# Reading a nanobody interface with a Capsicum PLAT domain protein

The target, a PLAT domain-containing protein from Capsicum: MGVAQVNQFWFHLMFILLSASISSISGDETNNCIYTAYVRTGPFDEDATDSKITLTLYDASGHGIRINNLVTWGGLMGKGYNYFERENLDMFSGKGPCLNGTICKMVLASDGTGRNHEWFCNYVEVTSTGAHKRCSQQLFTVDQWLSTNRSPYQLSATRNNCRRMSDEQQPLYDSESNHVVDVI

The starting binder, a 126-residue nanobody: EVQLQASGGGLVQAGGSLRLSCAASGRTSRLYITAWFRQAPGKEREFVTAIVLSDGSTSYTDSVKGRFTISRDNAKNTVYLEMNSLKPEDTAVYYCATTRFYFFDLSTNEEDYDYWGQGTQVTVSS

Structure prediction before any mutation:
């Protein structure tokens, strides 16, 4: 009698404590957004890549997110799928903290590794959305080789539309300069 | 601008424990990741551990797994490093560093961190 009721009470108390602990640990302290990048590979022979592709996104205040490897972060096609093949439109999606400002600058980079390491990217289009937030969409035209052997002989591409937005609203703002200064 | 104050270092015997603190002040909005690095005399500074401030995700270098625990208190803008079972090879200056960039994979590269504290000395005697 008393042992059975004690065991039942202890069992319910353990569930309550476990539930409370889970709730306390799971505290979501910031907004989360879903980011999706659409990446178009160009139509040229030998423009595929096996290299690690990094995408860094900035808002006008210079805060940002870095996706160190698009494939491992947000590739949804499963093992063995060849991303960044000629004429691919690849989609990468994942969760991250929401940026306060609109994404307006992008740095796309290849680490230049692998057997196929020259890549022509036509564009990157980024969408983001979160709970109770409007969908944001930004297109970055790249139209550039990321390669040490093809013009412009750079493994990265920067596209900065923040300056255009600054010029329309406030000509005193320079997102790249402001970002460097704000670090100090 | 962000200032980091690392504290809590000291002298401790092997097997002992210390708790380091990294307090952030200034423009602390949108800091995403805080890490601890350490530098032993005559060696390169090395990654120890990091925490994502928004969700508490952590990463540890192999030599400290199971002995060190990183945690955060976002209300106080402070990150803690609990160091247990300390060994003489843990002797180093410990630096905290933070960044306004969110890395989806935690970075062990010190060049990815924007702001650095002055460091706090940890000495583990045998």
């Amino acid at each position: 009698m008393g042992v059975a009721q004690v065991n039942q009470f202890w069992f319910h108390l353990m569930f309550i404590l476990l539930s409370a602990s889970i709730s306390s640990i799971s505290g979501d302290e910031t907004n989360n957004c879903i980011y999706t990048a659409y990446v178009r590979t160009g139509p040229f022979d030998e423009d595929a890549t096996d290299s690690k592709i990094t995408l860094t996104l900035y808002d006008a205040s210079g805060h940002g997110i870095r996706i160190n490897n698009l494939v491992t972060w947000g590739g949804l096609m499963g093992k063995g799928y060849n991303y960044f093949e000629r004429e691919n439109l690849d989609m990468f999606s994942g969760k991250g903290p929401c940026l306060n400002g609109t994404i307006c600058k992008m740095v796309l980079a290849s680490d230049g590794t692998g057997r196929n390491h020259e890549w022509f990217c036509n564009y990157v289009e980024v969408t983001s959305t979160g709970a109770h937030k409007r969908c944001s969409q930004q297109l970055f035209t790249v139209d550039q080789w990321l390669s040490t052997n093809r013009s412009p002989y750079q493994l990265s591409a920067t596209r900065n539309n923040c300056r255009r937005m600054s010029d329309e609203q406030q000509p005193l703002y320079d997102s790249e300069s402001n970002h460097v200064v704000d670090v100090i | 601008e962000v200032q980091l104050q690392a504290s809590g270092g000291g002298l401790v015997q092997a097997g002992g424990s210390l708790r380091l603190s990294c307090a952030a002040s200034g423009r602390t909005s949108r800091l995403y990741i805080t890490a601890w690095f350490r530098q032993a005399p005559g060696k390169e500074r090395e990654f120890v551990t990091a925490i994502v401030l928004s969700d508490g995700s952590t990463s540890y270098t192999d030599s400290v797994k199971g002995r060190f625990t990183i945690s955060r208190d976002n209300a106080k803008n402070t990150v803690y490093l609990e160091m247990n079972s300390l060994k003489p090879e843990d002797t180093a200056v410990y630096y905290c560093a933070t960044t306004r960039f969110y890395f989806f994979d935690l970075s062990t590269n010190e060049e990815d961190y924007d702001y650095w504290g002055q460091g706090t000395q940890v000495t583990v005697s045998s």

## The site

The site centred on two stretches of the target, G62 to N68 and K95 to N100, both running from strand into loop, with Y58 and W73 nearby. The nanobody's CDR3 lay along the first stretch, where its Y102 and F104 formed backbone hydrogen bonds and its D112 made a salt bridge with target R66. CDR1 reached target P97 and L99 through Y32 and R30. Numbering is sequential along each chain, not by an antibody scheme.

All structures were computer models, and every effect on binding was predicted from them rather than measured. Each design was built from the best design so far and compared with it.

## CDR3 along the target strand

Changing Y to F at position 102 and D to E at position 105 gave a design that ranked better, and both mutations were kept. Binder F102 retained the backbone hydrogen bonds to target G64 and R66 and still lay against P97, though no longer against I65. Binder D105 had only grazed target N68, and E105 found no stable partner. These contacts did not explain the gain.

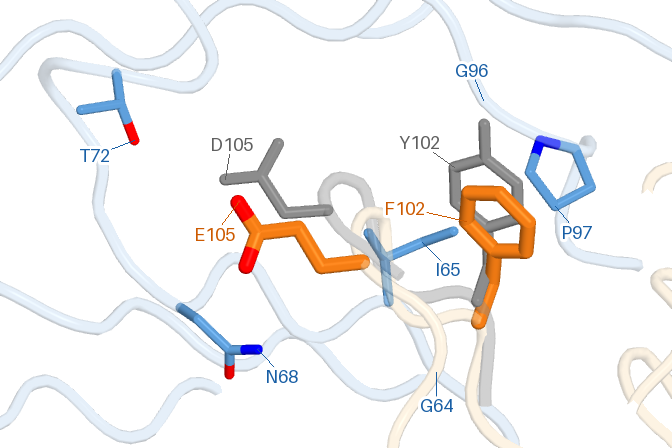
Y to F at 102 and D to E at 105 near target G64, I65, N68 and P97, with old side chains gray, new ones orange and target residues blue. In every panel, a dashed line is a polar contact in that particular model; the description keeps to bonds found in a majority of the models.

With F to L at position 102 and D to S at position 112, the design ranked far worse. It could not be placed reliably on the target, so its contacts were unknown. Leucine lacks the flat ring that had rested on target P97, and serine lacks the charge that had paired with target R66. Either loss could have mattered.

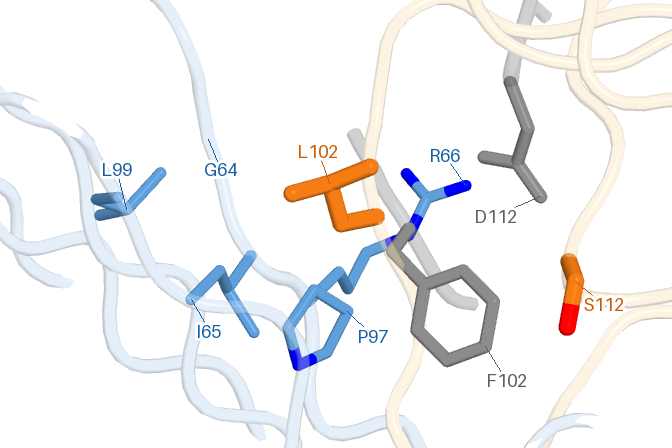
F to L at 102 and D to S at 112, with target G64, I65, R66 and P97.

F to Y at position 104, together with E back to D at position 105, ranked better and was carried forward. Binder Y104 kept the hydrophobic contacts with target I65, I67 and W73 while adding hydrogen bonds to W73 and the K95 backbone. Tyrosine plausibly suited a greasy patch with polar groups at its edge. Binder D105 now formed a salt bridge with target R66 and a hydrogen bond to N68, so the credit could not be divided.

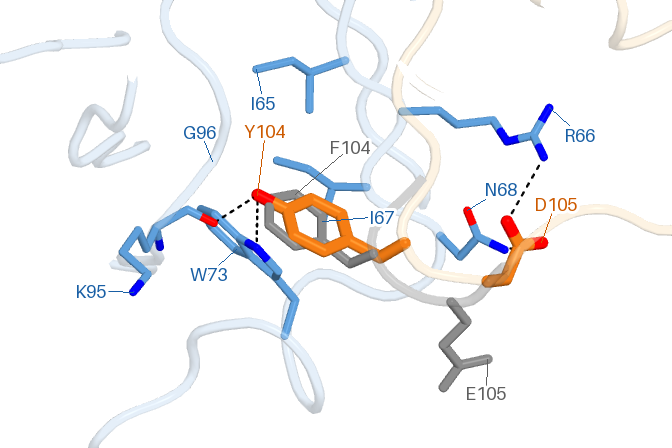
F to Y at 104 and E to D at 105 among target I65, R66, I67, N68, W73 and K95.

The design combining F to L at position 102 with D to N at position 112 ranked far worse, and its pose was uncertain. Asparagine resembles aspartate in shape but cannot make a salt bridge with target R66. The ring beside target I65 and P97 was also gone, so the importance of that charge remained unresolved.

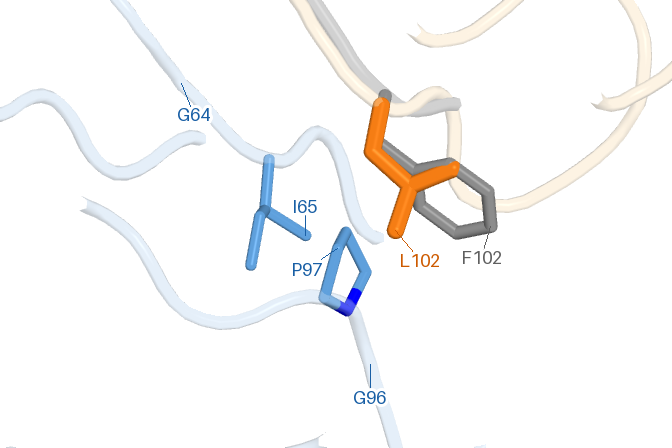
F to L at 102, laid onto the earlier design's pose, with target G64, I65, G96 and P97.

Mutating F to K at position 103 and D to N at position 105 also ranked far worse, leaving no dependable model of the complex. Both original residues had touched target R66, one with a ring and the other with a negative charge. Adding a positive charge while removing a negative one probably made the loop a poor neighbour for that arginine.

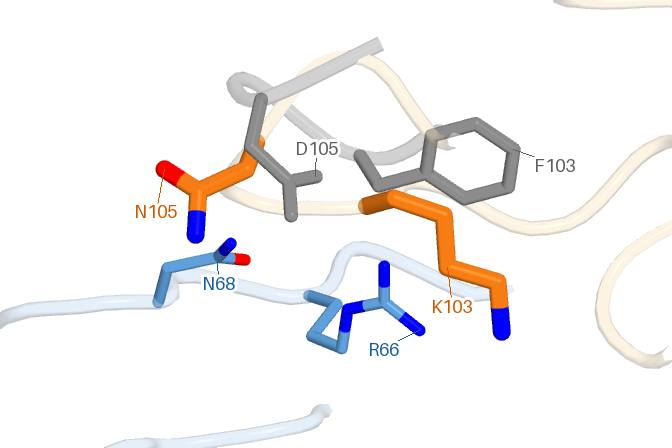
F to K at 103 and D to N at 105, laid onto the earlier design's pose, beside target R66 and N68.

F to I at position 102 and D to L at position 105 produced a far worse ranking. No trustworthy pose emerged. Isoleucine branches close to the backbone and may have fitted poorly over target I65 and P97, while leucine could not reproduce the polar bonds to target R66 and N68.

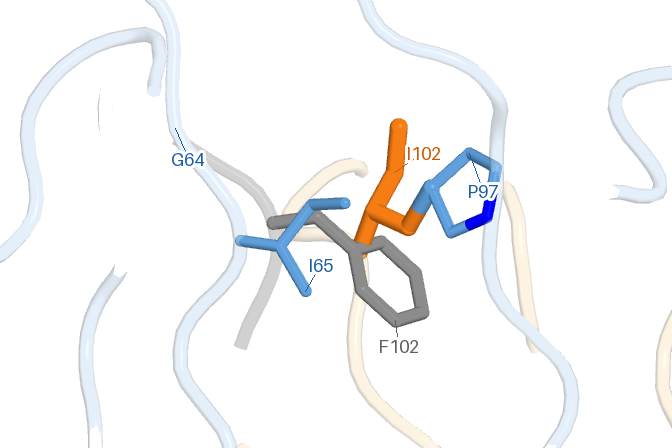
F to I at 102 beside target G64, I65 and P97.

A design with F to W at position 101 and F to M at position 102 ranked far worse, again without a clear placement. Binder F101 had been fitted against target T56, Y58 and H63 through R66, where a larger ring may have been crowded. Methionine, although hydrophobic, offered target P97 no aromatic face.

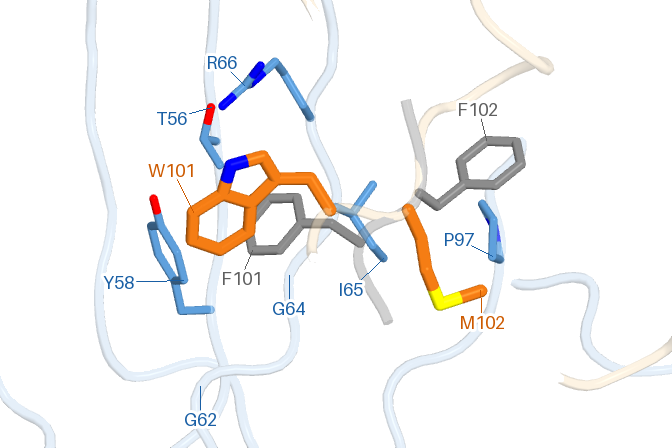
F to W at 101 and F to M at 102, with target T56, Y58, G64, I65, R66 and P97.

## CDR1, CDR2 and their CDR3 neighbours

Y to M at position 32 and S to N at position 54 ranked better, making this the best design so far. Binder M32 rested on target P97 as the tyrosine had. In CDR2, S54 had lacked a consistent contact, whereas the longer N54 reached a hydrogen bond with target N32. That bond was a plausible source of the gain, though neither mutation was tried alone.

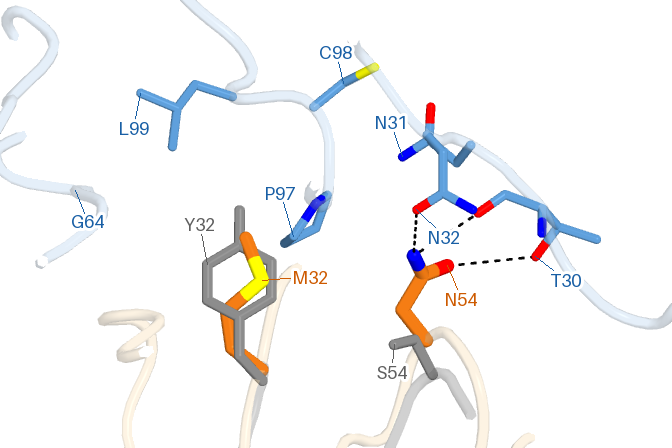
Y to M at 32 and S to N at 54, with target T30, N31, N32, P97 and L99.

When R to S at position 30 accompanied F to Y at position 102, the design ranked far worse and had no convincing pose. Binder R30 had touched and hydrogen-bonded to target N100, a reach that serine probably could not match. Tyrosine at 102 had docked in the starting design, which cast suspicion on position 30, although other residues had changed since.

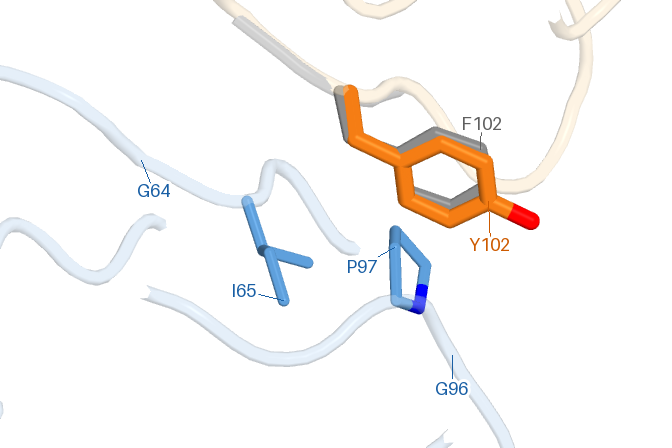
F to Y at 102, laid onto the earlier design's pose, near target G64, I65, G96 and P97.

R to T at position 30, with the same F to Y at position 102, likewise ranked far worse. The placement was again unreliable. Threonine is also short and uncharged, consistent with a need for arginine's reach toward target N100, but the shared tyrosine could not be cleared of blame.

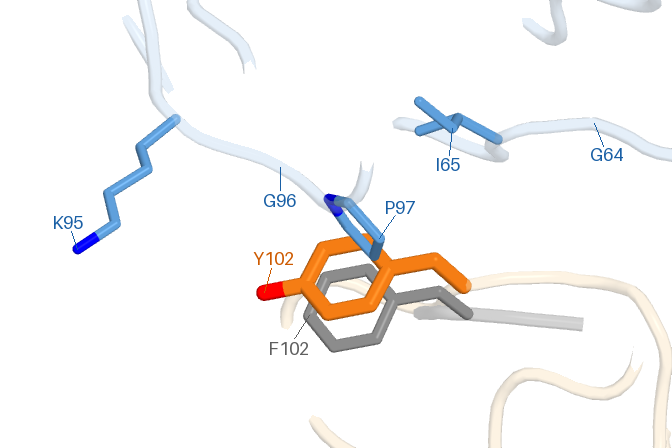
F to Y at 102 with target G64, I65, K95, G96 and P97.

The pairing of V to A at position 52 and F to V at position 101 ranked better and was retained. Neither residue at 52 held a contact with the target. Binder V101 covered less than the phenylalanine, keeping target Y58, G64 and I65, while binder R100 gained hydrogen bonds to target H63 and the G64 backbone. A smaller side chain may have let this end of the loop settle closer. The gain came even though binder Y104 lost its backbone bond, and D105 its salt bridge, to target R66.

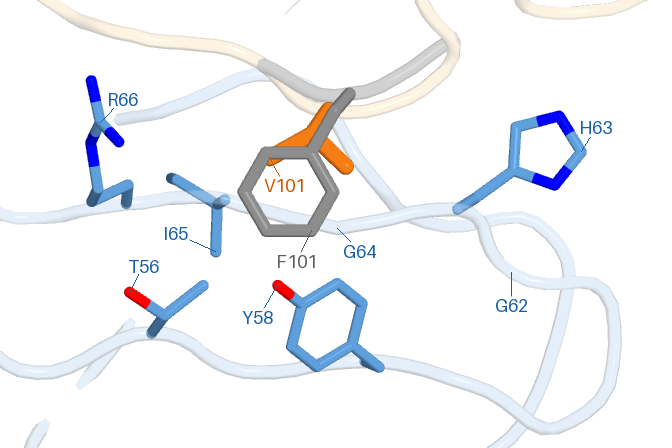
F to V at 101 among target T56, Y58, H63, G64, I65 and R66.

S to A at position 29 and S to R at position 107 left the ranking about the same, and neither was kept. Binder position 29 bonded to target H63 through its backbone, which alanine did equally well. Binder S107 had only brushed target R66, and R107 made no lasting contact, so little changed at the interface.

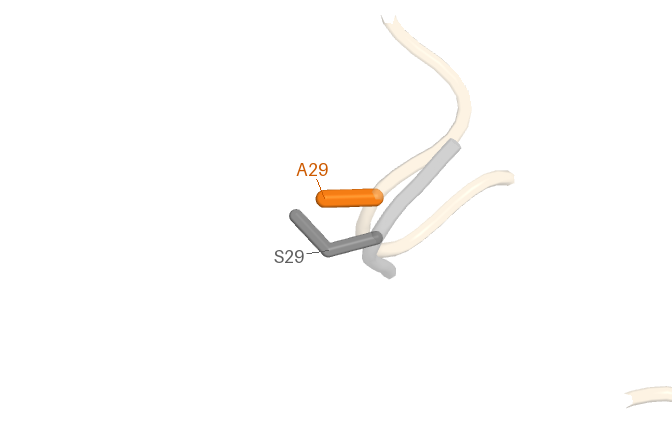
S to A at 29, with no target residue close enough to be drawn.

One design combined M to F at position 32, F to Y at position 103, N to D at position 109 and D to K at position 114. It ranked better, and all four were carried forward. Binder F32 spanned target L99 as well as P97, while Y103 stayed against target R66. Positions 109 and 114 had no regular target contact before or after.

Elsewhere, binder R30 gained contact with target L99, and Y104 touched target K95 and recovered its backbone bond to R66. Hydrogen bonds to target H63, W73 and N68 were lost. Broader hydrophobic coverage may have outweighed those losses, but no single mutation could be credited.

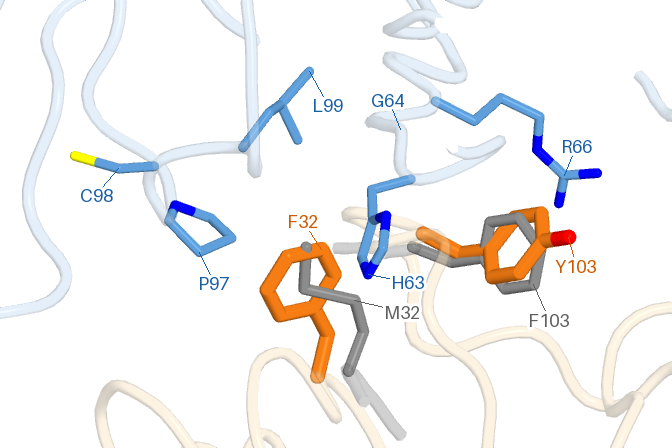
M to F at 32 and F to Y at 103, with target H63, R66, P97 and L99.

Substituting F to L at position 32 and N to Q at position 54 ranked worse. Binder L32 kept target P97 but lost L99, as did binder R30, and Y104 lost its packing against target K95. Binder N54 had by then been resting on target P97, whereas Q54 only skimmed it and D28, N31 and N32. Looser packing around P97 and L99 was a likely explanation.

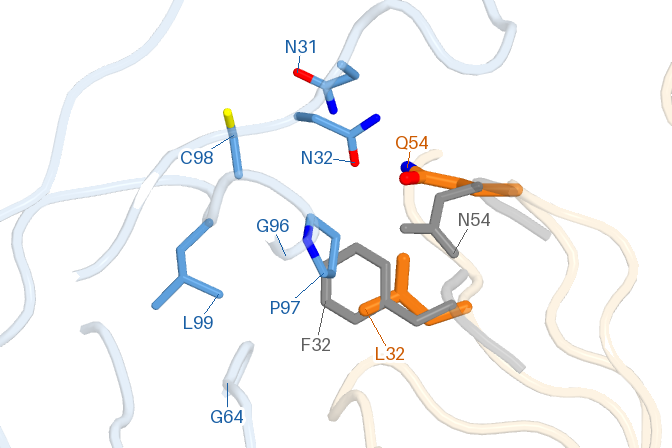
F to L at 32 and N to Q at 54 near target N31, N32, P97 and L99.

## CDR3 beside target H63 and R66

R to K at position 100 and Y to H at position 103 ranked far worse. Binder K100 preserved the contact with target H63 and the backbone bond to G64, and also touched G62. Binder H103 still lay against target R66. Binder Y104 lost its packing on target K95, but hydrogen bonds appeared elsewhere, so the contacts did not account for so large a drop.

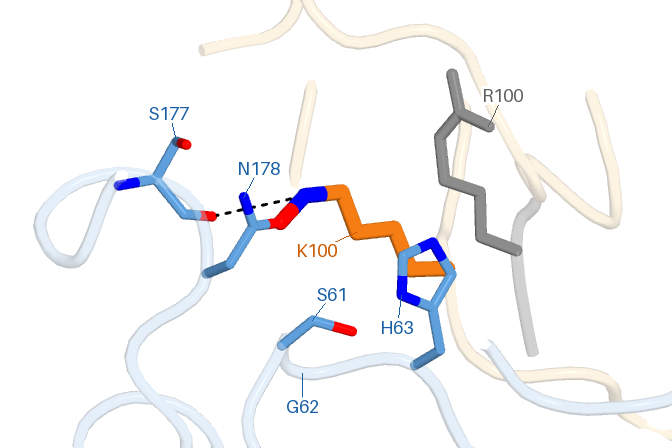
R to K at 100 beside target S61, G62 and H63.

Combining F to I at position 102 with D to N at position 105 yielded a design that ranked far worse and could not be docked with confidence. It removed both the ring over target I65 and P97 and the charge of binder D105, whose salt bridge with target R66 had returned in the best design so far. Their separate costs were unknown.

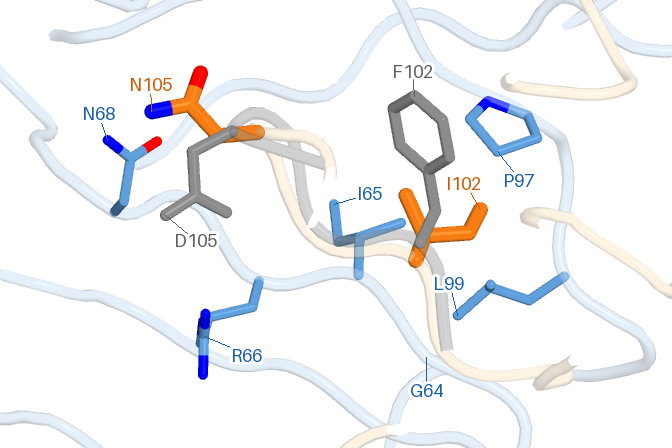
F to I at 102 and D to N at 105, laid onto the earlier design's pose, with target I65, R66, N68 and P97.

With R to F at position 100 and D to G at position 105, the ranking was far worse. Binder F100 maintained the contacts with target H63 and G64, but G105 lost those with R66 and N68, and glycine may have loosened the loop. Since an earlier design had improved while losing that salt bridge, replacing the arginine may also have contributed.

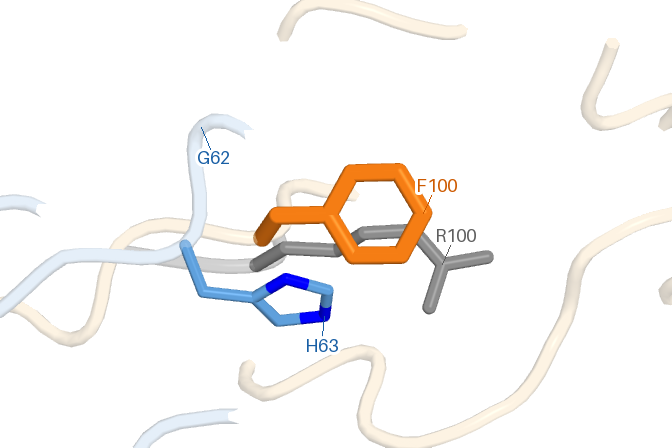
R to F at 100 next to target G62 and H63.

## The whole interface

The best design overall was the one that introduced F32, Y103, D109 and K114. It also carried A52, N54, V101, F102 and Y104. It ranked far better than the start, with a confidently predicted interface.

Its sequence: EVQLQASGGGLVQAGGSLRLSCAASGRTSRLFITAWFRQAPGKEREFVTAIALNDGSTSYTDSVKGRFTISRDNAKNTVYLEMNSLKPEDTAVYYCATTRVFYYDLSTDEEDYKYWGQGTQVTVSS

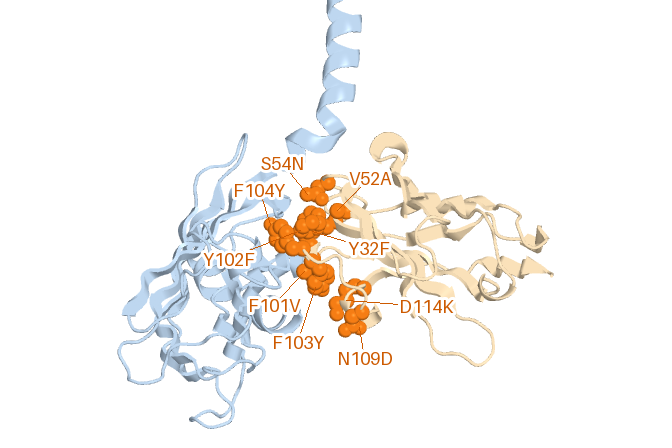
The final complex, with the target pale blue, the binder pale orange and side chains that differ from the start as orange spheres.

## What this target wants from a binder

The predictions favored a CDR3 that paired its backbone with target G64 and R66 through positions 100, 102 and 104. Its preferred side chains were R100 against target H63, a compact V101 against Y58 and I65, an aromatic F102 over P97, and Y104 on the patch formed by I65, I67 and W73. Target R66 was best surrounded by an F or Y ring at binder position 103 and negative charges at 105 and 112.

Outside CDR3, the models favored a long R30 and an aromatic F32 covering target L99 and P97, with N54 alongside. Binder R30 lay near target K133, a possible source of repulsion.

The predictions argued against non-aromatic residues at 102, short ones at 30, replacing R100, putting K or H at 103, and removing the negative charge at 105 or 112. Because mutations always came in groups, each preference remained an inference from combinations.